Scientist: The starting design is a nanobody against ribosomal silencing factor RsfS, with each chain numbered sequentially, without an antibody scheme.

The target is MQGKALQEFVIDKIDDLKGQDIVTIDVQGKSSITDFMIICTGTSTRHVTSIAEHVEQESRAAGLMPLGIEGKSAADWVVVDLGDVIVHVMQEESRQLYELEKLWG

The binder is EVQLVESGGGVVQPGGSLRLSCAASGFLSPFDYLSWVRQAPGKGPEWVSRIFASGSAPYYADSVKGRFTISRDNSKNTLYLQMNSLRPEDTALYYCARWSPESLGLDSSSQGTLVTVSS

Structure prediction before any mutation:
């Protein structure tokens, strides 16, 4: 599973847990480290953690081994690295502070 | 400001090995990626490998997978690229770079060290 299918899979898993304001950014022409970034908002640290863990677990169950996950201890911003897709799950405050989609979108 | 200084390039025979080092100074967020990029003569830059600044989640381009290993020693703030089974097509200027999600991608890079693979 790769490219557009991987993006759709990840979006579906974020939606499963009611992740908010999902944005996908194609960075193939702008970044050398991945193909797509997906950004979404969780309403609490628990919600952020739950979304990130769901994406990680469901990707593993679907046979796409996650490369890693960072940020779970503070959980205001958690990154799930799936290789060709990097997922950012953020609380609203962190998302507004860093403005990732405006920088790359 | 993050500064990156690489070393370890040289001339090696096909099938040989080299280890590149990249010393970082300055602050690295756990969300930063450190990466190796190469540029062969007359070609554009080619991404080789990346890793979180924490040392987790190594990832490789298909062209080097199985032959190259990226790693990080956080106690020395140093990034490594172990290159095995080198081929003439690996000949390039190799540099390390920091990619930050808080900026437009690569916001620091080293000047580069030349790797030449020839008999």
């Amino acid at each position: 599973m790769q490219g557009k299918a991987l993006q759709e899979f990840v979006i579906d898993k974020i939606d499963d847990l009611k992740g908010q304001d999902i944005v996908t950014i194609d960075v193939q022409g702008k970044s050398s480290i991945t193909d797509f970034m997906i950004i979404c908002t969780g309403t609490s640290t628990r919600h952020v953690t739950s979304i990130a863990e769901h994406v990680e677990q469901e990707s593993r169950a679907a046979g796409l081994m996650p490369l890693g996950i960072e940020g779970k201890s503070a959980a205001d911003w958690v990154v799930v690295d799936l290789g060709d897709v990097i997922v950012h799950v953020m609380q609203e405050e962190s998302r507004q502070l860093y403005e990732l989609e405006k920088l790359w979108g | 400001e993050v500064q990156l200084v690489e070393s370890g390039g040289g001339v090696v025979q096909p099938g040989g090995s080299l280890r590149l080092s990249c010393a970082a100074s300055g602050f690295l967020s756990p969300f930063d990626y450190l990466s190796w990029v190469r540029q062969a003569p007359g070609k554009g830059p080619e991404w080789v490998s990346r890793i979180f600044a924490s040392g987790s989640a190594p990832y490789y381009a298909d062209s080097v997978k199985g032959r190259f290993t990226i790693s990080r020693d956080n106690s020395k703030n140093t990034l490594y690229l172990q290159m095995n089974s080198l081929r003439p097509e690996d000949t390039a200027l190799y540099y390390c770079a920091r990619w930050s999600p808080e900026s437009l991608g690569l916001d620091s890079s080293s000047q580069g060290t030349l790797v030449t693979v020839s008999s």

How does it sit?

Colleague: All structures and outcomes here are computed, not measured. Binder Arg50 forms a salt bridge with target Asp81 and hydrogen bonds to the target backbone at Ile33 and Gly83. Binder Phe31, Tyr33 and Trp99 cover largely hydrophobic surface, while binder Ser54 and Ser56 hydrogen bond to target Glu70.

Scientist: With that as the parent sequence, is leucine in place of Arg50, plus methionine in place of Pro58, favourable for binding?

Colleague: Unfavourable, by prediction, and no reliable pose emerges. Binder Pro58 only grazes target Leu67, so the likelier cause is that leucine cannot supply arginine's salt bridge or hydrogen bonds.

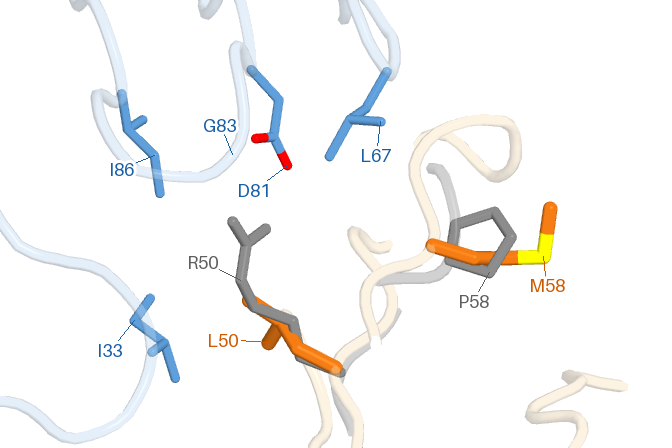
Leucine in place of Arg50 and methionine in place of Pro58, overlaid on the parent pose near target Leu67 and Asp81, with old side chains gray, new ones orange and target residues blue. Throughout, dashed lines are the polar contacts of just the one model drawn; some don't hold up in repeat predictions, and the text doesn't count them.

Scientist: Is glycine in place of Ala57, with lysine in place of Gly105, an upgrade?

Colleague: No, a predicted downgrade, with no settled placement. Glycine removes the methyl group resting on target Leu67, and lysine adds bulk and charge near target Trp104. Either could be responsible.

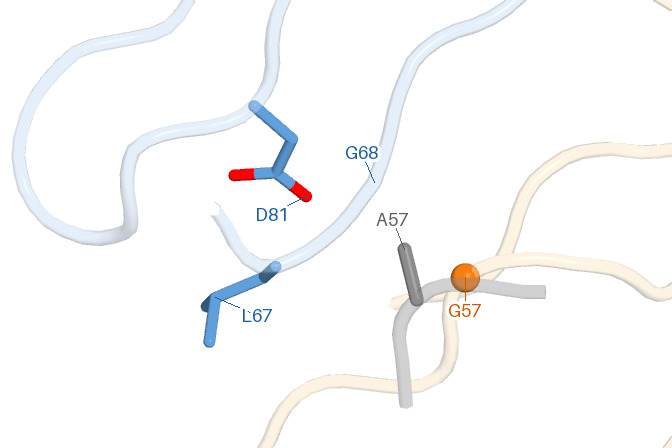
Glycine in place of Ala57, near target Leu67 and Asp81.

Scientist: How do methionine in place of Phe31 and glutamate in place of Tyr33 affect the favourability of binding?

Colleague: It is predicted to fall, and the pose becomes uncertain. Binder Phe31 lies against target Trp77 and Val79, while Tyr33 hydrogen bonds to target Asp81. Both rings disappear, and glutamate may repel that aspartate.

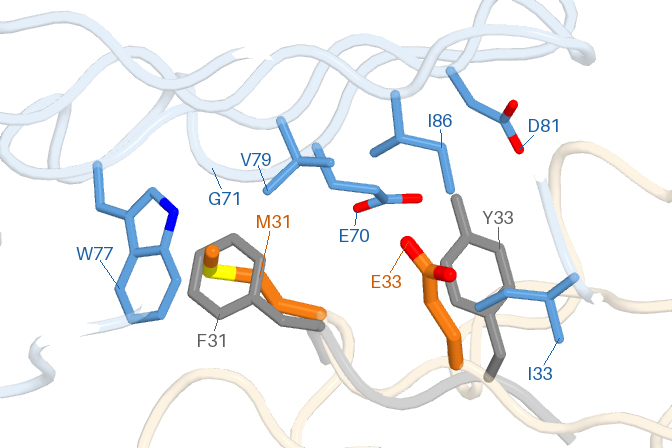
Methionine in place of Phe31 and glutamate in place of Tyr33, near target Trp77 and Asp81.

Scientist: Would lysine in place of Arg50, with phenylalanine in place of Leu104, gain or lose affinity?

Colleague: It is expected to lose affinity, with no dependable pose. Lysine keeps the charge but probably cannot reproduce arginine's branched hydrogen bonding. Phenylalanine might also fit poorly against target Leu103.

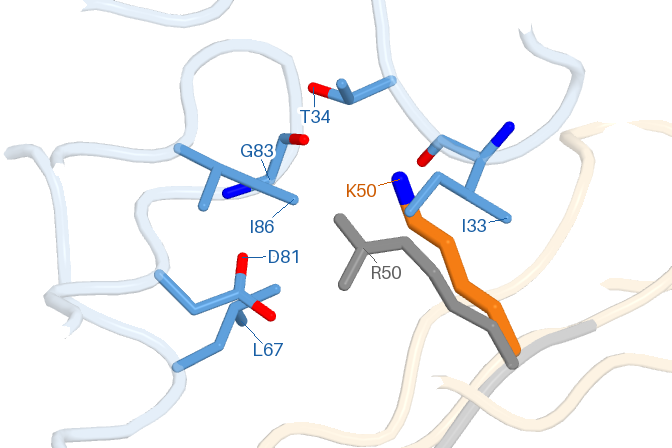
Lysine in place of Arg50, overlaid on the parent pose near target Ile33, Asp81 and Gly83.

Scientist: Does tyrosine in place of Arg50, with arginine in place of Ser54, make a stronger binder?

Colleague: No, weaker as modelled, and its placement is unclear. Tyrosine cannot form the salt bridge to target Asp81, and offering arginine near target Glu70 apparently does not compensate.

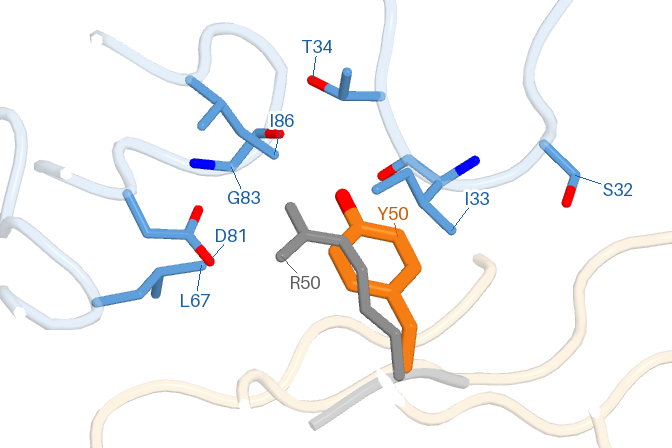
Tyrosine in place of Arg50, overlaid on the parent pose near target Ile33 and Asp81.

Scientist: Would threonine in place of Tyr59, with tyrosine in place of Pro101, compromise the hold?

Colleague: Probably, by prediction, and no convincing pose appears. Threonine may be too short to reach target Gly83 and Asp84 as binder Tyr59 does, while losing proline may loosen the loop against target Trp77.

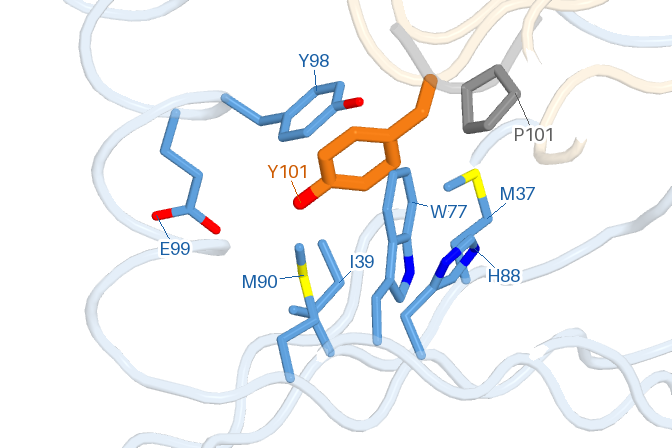
Tyrosine in place of Pro101, near target Trp77 and His88.

Scientist: Is histidine in place of Ser54, with phenylalanine in place of Pro101, favourable or unfavourable?

Colleague: Neither; this step is predicted to be neutral. Phenylalanine trades target Trp77 for Met37, Ile86 and His88, perhaps offsetting lost hydrogen bonds from binder Ser54 to target Glu70 and binder Trp99 to target Ser31. The starting design remains the parent sequence.

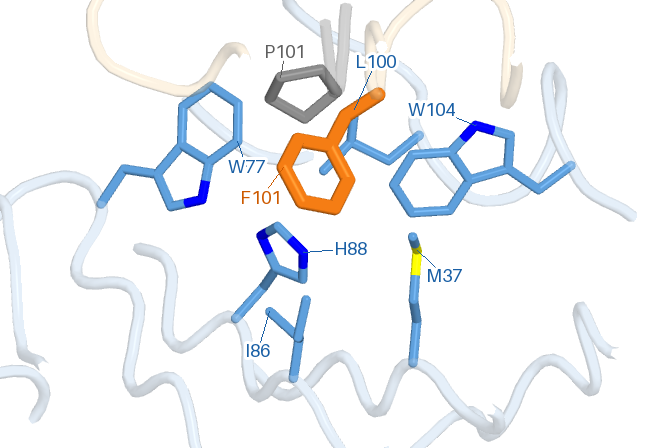
Phenylalanine in place of Pro101, near target Met37, Ile86 and His88.

Scientist: Is leucine in place of both Phe52 and Glu102 an upgrade?

Colleague: Yes, a predicted upgrade, and both enter the parent sequence. Binder Leu102 keeps contact with target Tyr98 and adds Trp77, aromatic surface that plausibly prefers leucine to a carboxylate. Binder Leu52 only brushes target Glu70, which loses its bond to binder Ser56 but gains contact with binder Pro30.

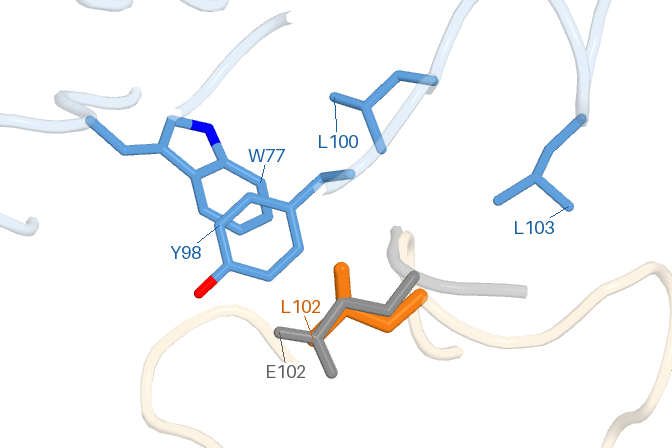
Leucine in place of Glu102, near target Trp77 and Tyr98.

Scientist: What do threonine in place of Tyr59 and methionine in place of Leu102 do to the favourability of binding?

Colleague: It goes down in the prediction. Methionine keeps leucine's partners, but threonine loses target Gly83 and Asp84, and binder Arg50 loses its bond to target Gly83. That suggests threonine is the costlier substitution.

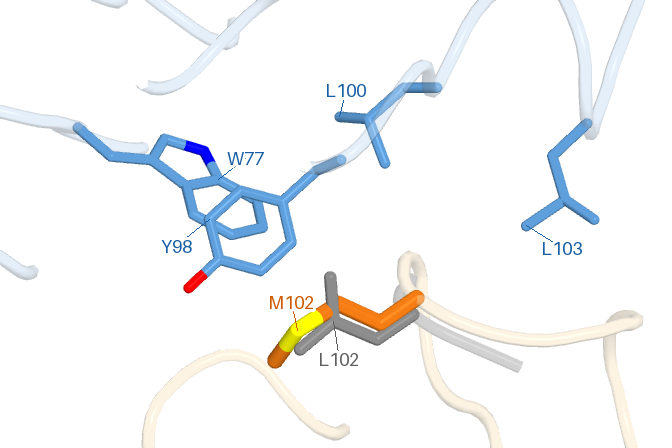
Methionine in place of Leu102, near target Trp77 and Tyr98.

Scientist: Would alanine in place of Leu104, with phenylalanine in place of Leu106, gain or lose affinity?

Colleague: It is expected to gain affinity, and both carry forward. Alanine still touches target Leu103. Binder Leu106 has no consistent partner, whereas phenylalanine reaches target Ile33, plausibly burying more hydrophobic surface.

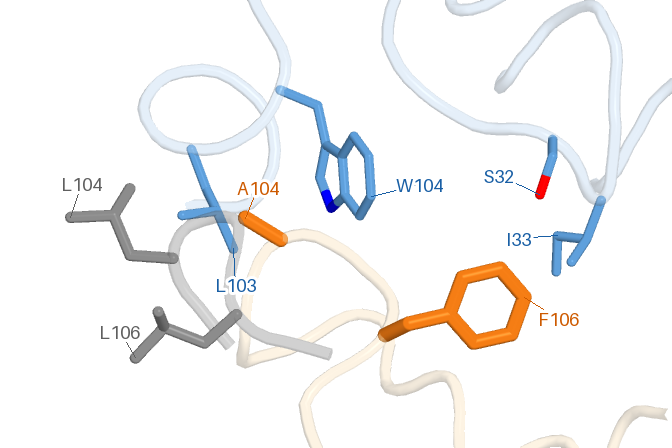
Alanine in place of Leu104 and phenylalanine in place of Leu106, near target Ile33 and Leu103.

Scientist: Does isoleucine in place of Ala57, with glutamine in place of Ala104, bind more strongly?

Colleague: Yes, far more strongly as modelled, and this becomes the parent sequence. The larger isoleucine keeps target Leu67 and Asp81 and adds Gly68, while glutamine meets target Ile25 instead of Leu103. The pose shifts, bringing binder Phe27, Ser29 and Asp32 onto target Tyr98. These gains seemingly outweigh lost hydrogen bonds from binder Ser54 and Tyr59, though neither substitution can be credited alone.

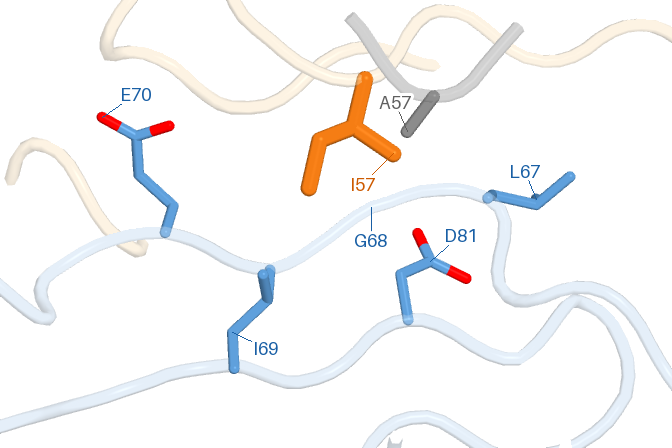
Isoleucine in place of Ala57, near target Leu67, Gly68 and Asp81.

Scientist: Would valine in place of Ser29, with leucine in place of Arg50, compromise the hold?

Colleague: Yes, severely by prediction, leaving no trustworthy pose. Valine may disturb the contact with target Tyr98, but losing arginine's pairing with target Asp81 is again the likelier cause.

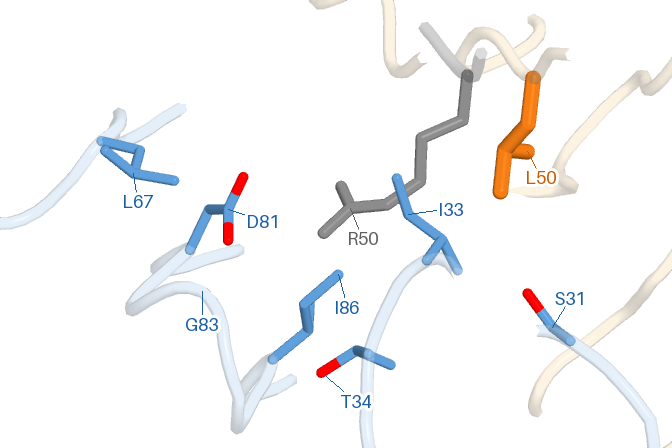
Leucine in place of Arg50, near target Ile33, Asp81 and Gly83.

Scientist: Is arginine in place of Pro30, with threonine in place of Ile57, favourable?

Colleague: It is predicted to be strongly unfavourable. Arginine gains a salt bridge to target Asp76, but the smaller, polar threonine retains only target Leu67. The binder shifts, and its Phe27, Ser29 and Asp32 leave target Tyr98, probably costing more than the new contacts return.

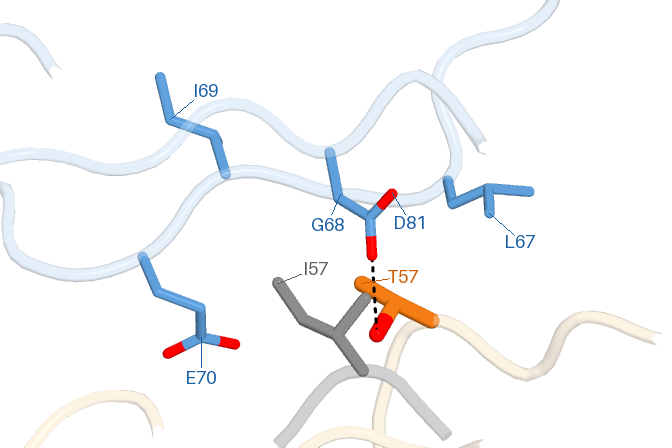
Threonine in place of Ile57, near target Leu67, Gly68 and Asp81.

Scientist: Is histidine in place of Tyr33, with asparagine in place of Phe106, an upgrade?

Colleague: No, a large predicted downgrade, without a clear pose. Both original rings lie against target Ile33, and the tyrosine also bonds to target Asp81. Smaller, more polar side chains probably cover that patch poorly.

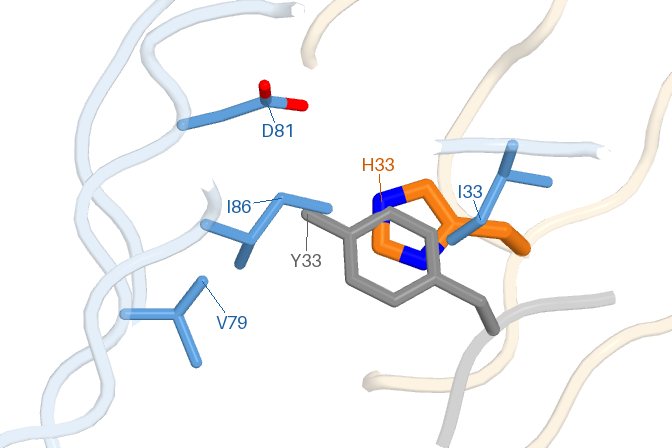
Histidine in place of Tyr33, near target Ile33, Asp81 and Ile86.

Scientist: How does the favourability of binding respond to valine in place of Pro101 and alanine in place of Leu102?

Colleague: It is computed to drop. Valine keeps proline's partners. Binder Leu102 now rests on target Ile25 and Ile39, whereas alanine contacts target Tyr98 and Lys102. The lost hydrophobic packing may outweigh the new backbone hydrogen bonds.

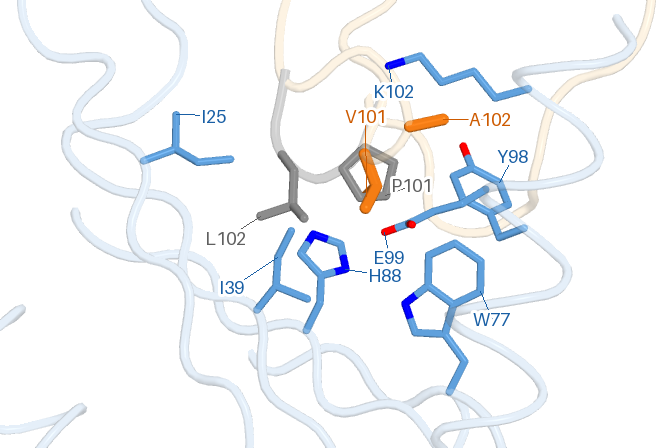
Valine in place of Pro101 and alanine in place of Leu102, near target Ile25, Ile39 and Tyr98.

Scientist: Would tyrosine in place of both Ser56 and Ser100 gain or lose affinity?

Colleague: Likely neither; predicted affinity holds, and the parent sequence stays. Hydrogen bonds to target Glu70 and Lys102 give way to packing against target Glu70 and Tyr98, and binder Asp107 loses its salt bridge to target Lys102. The exchanges appear to cancel.

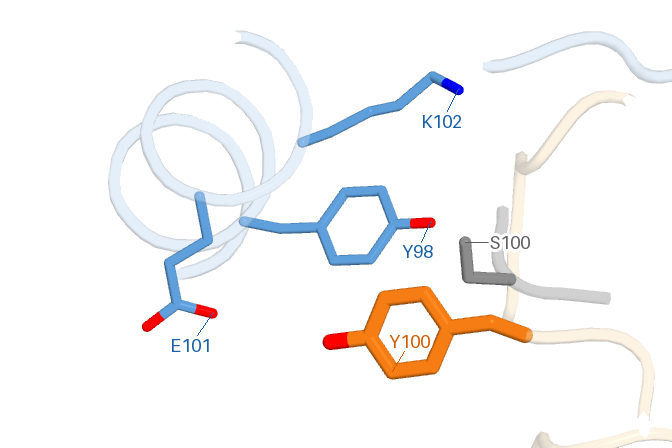
Tyrosine in place of Ser100, near target Tyr98 and Lys102.

Scientist: Which design is best overall?

Colleague: The one carrying Leu52, Ile57, Leu102, Gln104 and Phe106. It is predicted to bind far better than the start, with a confidently modelled interface.

Its sequence is EVQLVESGGGVVQPGGSLRLSCAASGFLSPFDYLSWVRQAPGKGPEWVSRILASGSIPYYADSVKGRFTISRDNSKNTLYLQMNSLRPEDTALYYCARWSPLSQGFDSSSQGTLVTVSS

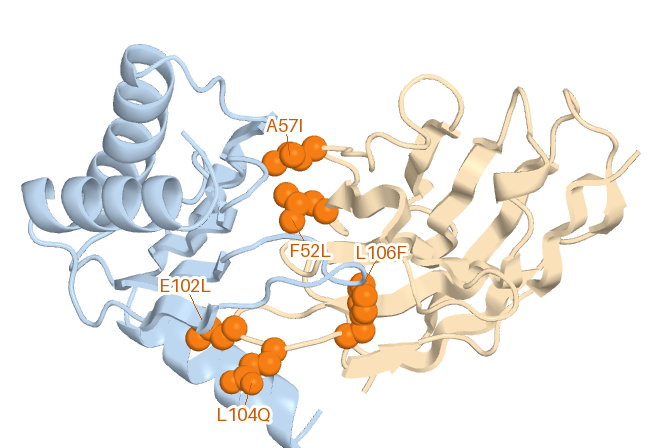
The final complex, with the target pale blue, the binder pale orange and side chains that differ from the start as orange spheres.

Scientist: What does this target want from a binder?

Colleague: The predictions favour a polar anchor surrounded by hydrophobic packing. Binder Arg50 and Tyr33 engage target Asp81, with binder Phe31 and Tyr59 providing aromatic cover nearby. They also favour isoleucine at binder position 57 against target Leu67 and Gly68, leucine at 102 against target Ile25 and Ile39, and phenylalanine at 106 against target Ile33, in a pose that engages target Tyr98.

The binder's serines at 54, 56 and 100 seem more tolerant. Since the substitutions come in pairs, individual roles are inferred, but the predictions argue against replacing binder Arg50, even with lysine, shrinking its side chains at 33, 57, 59 or 102, or trading packing for a new salt bridge.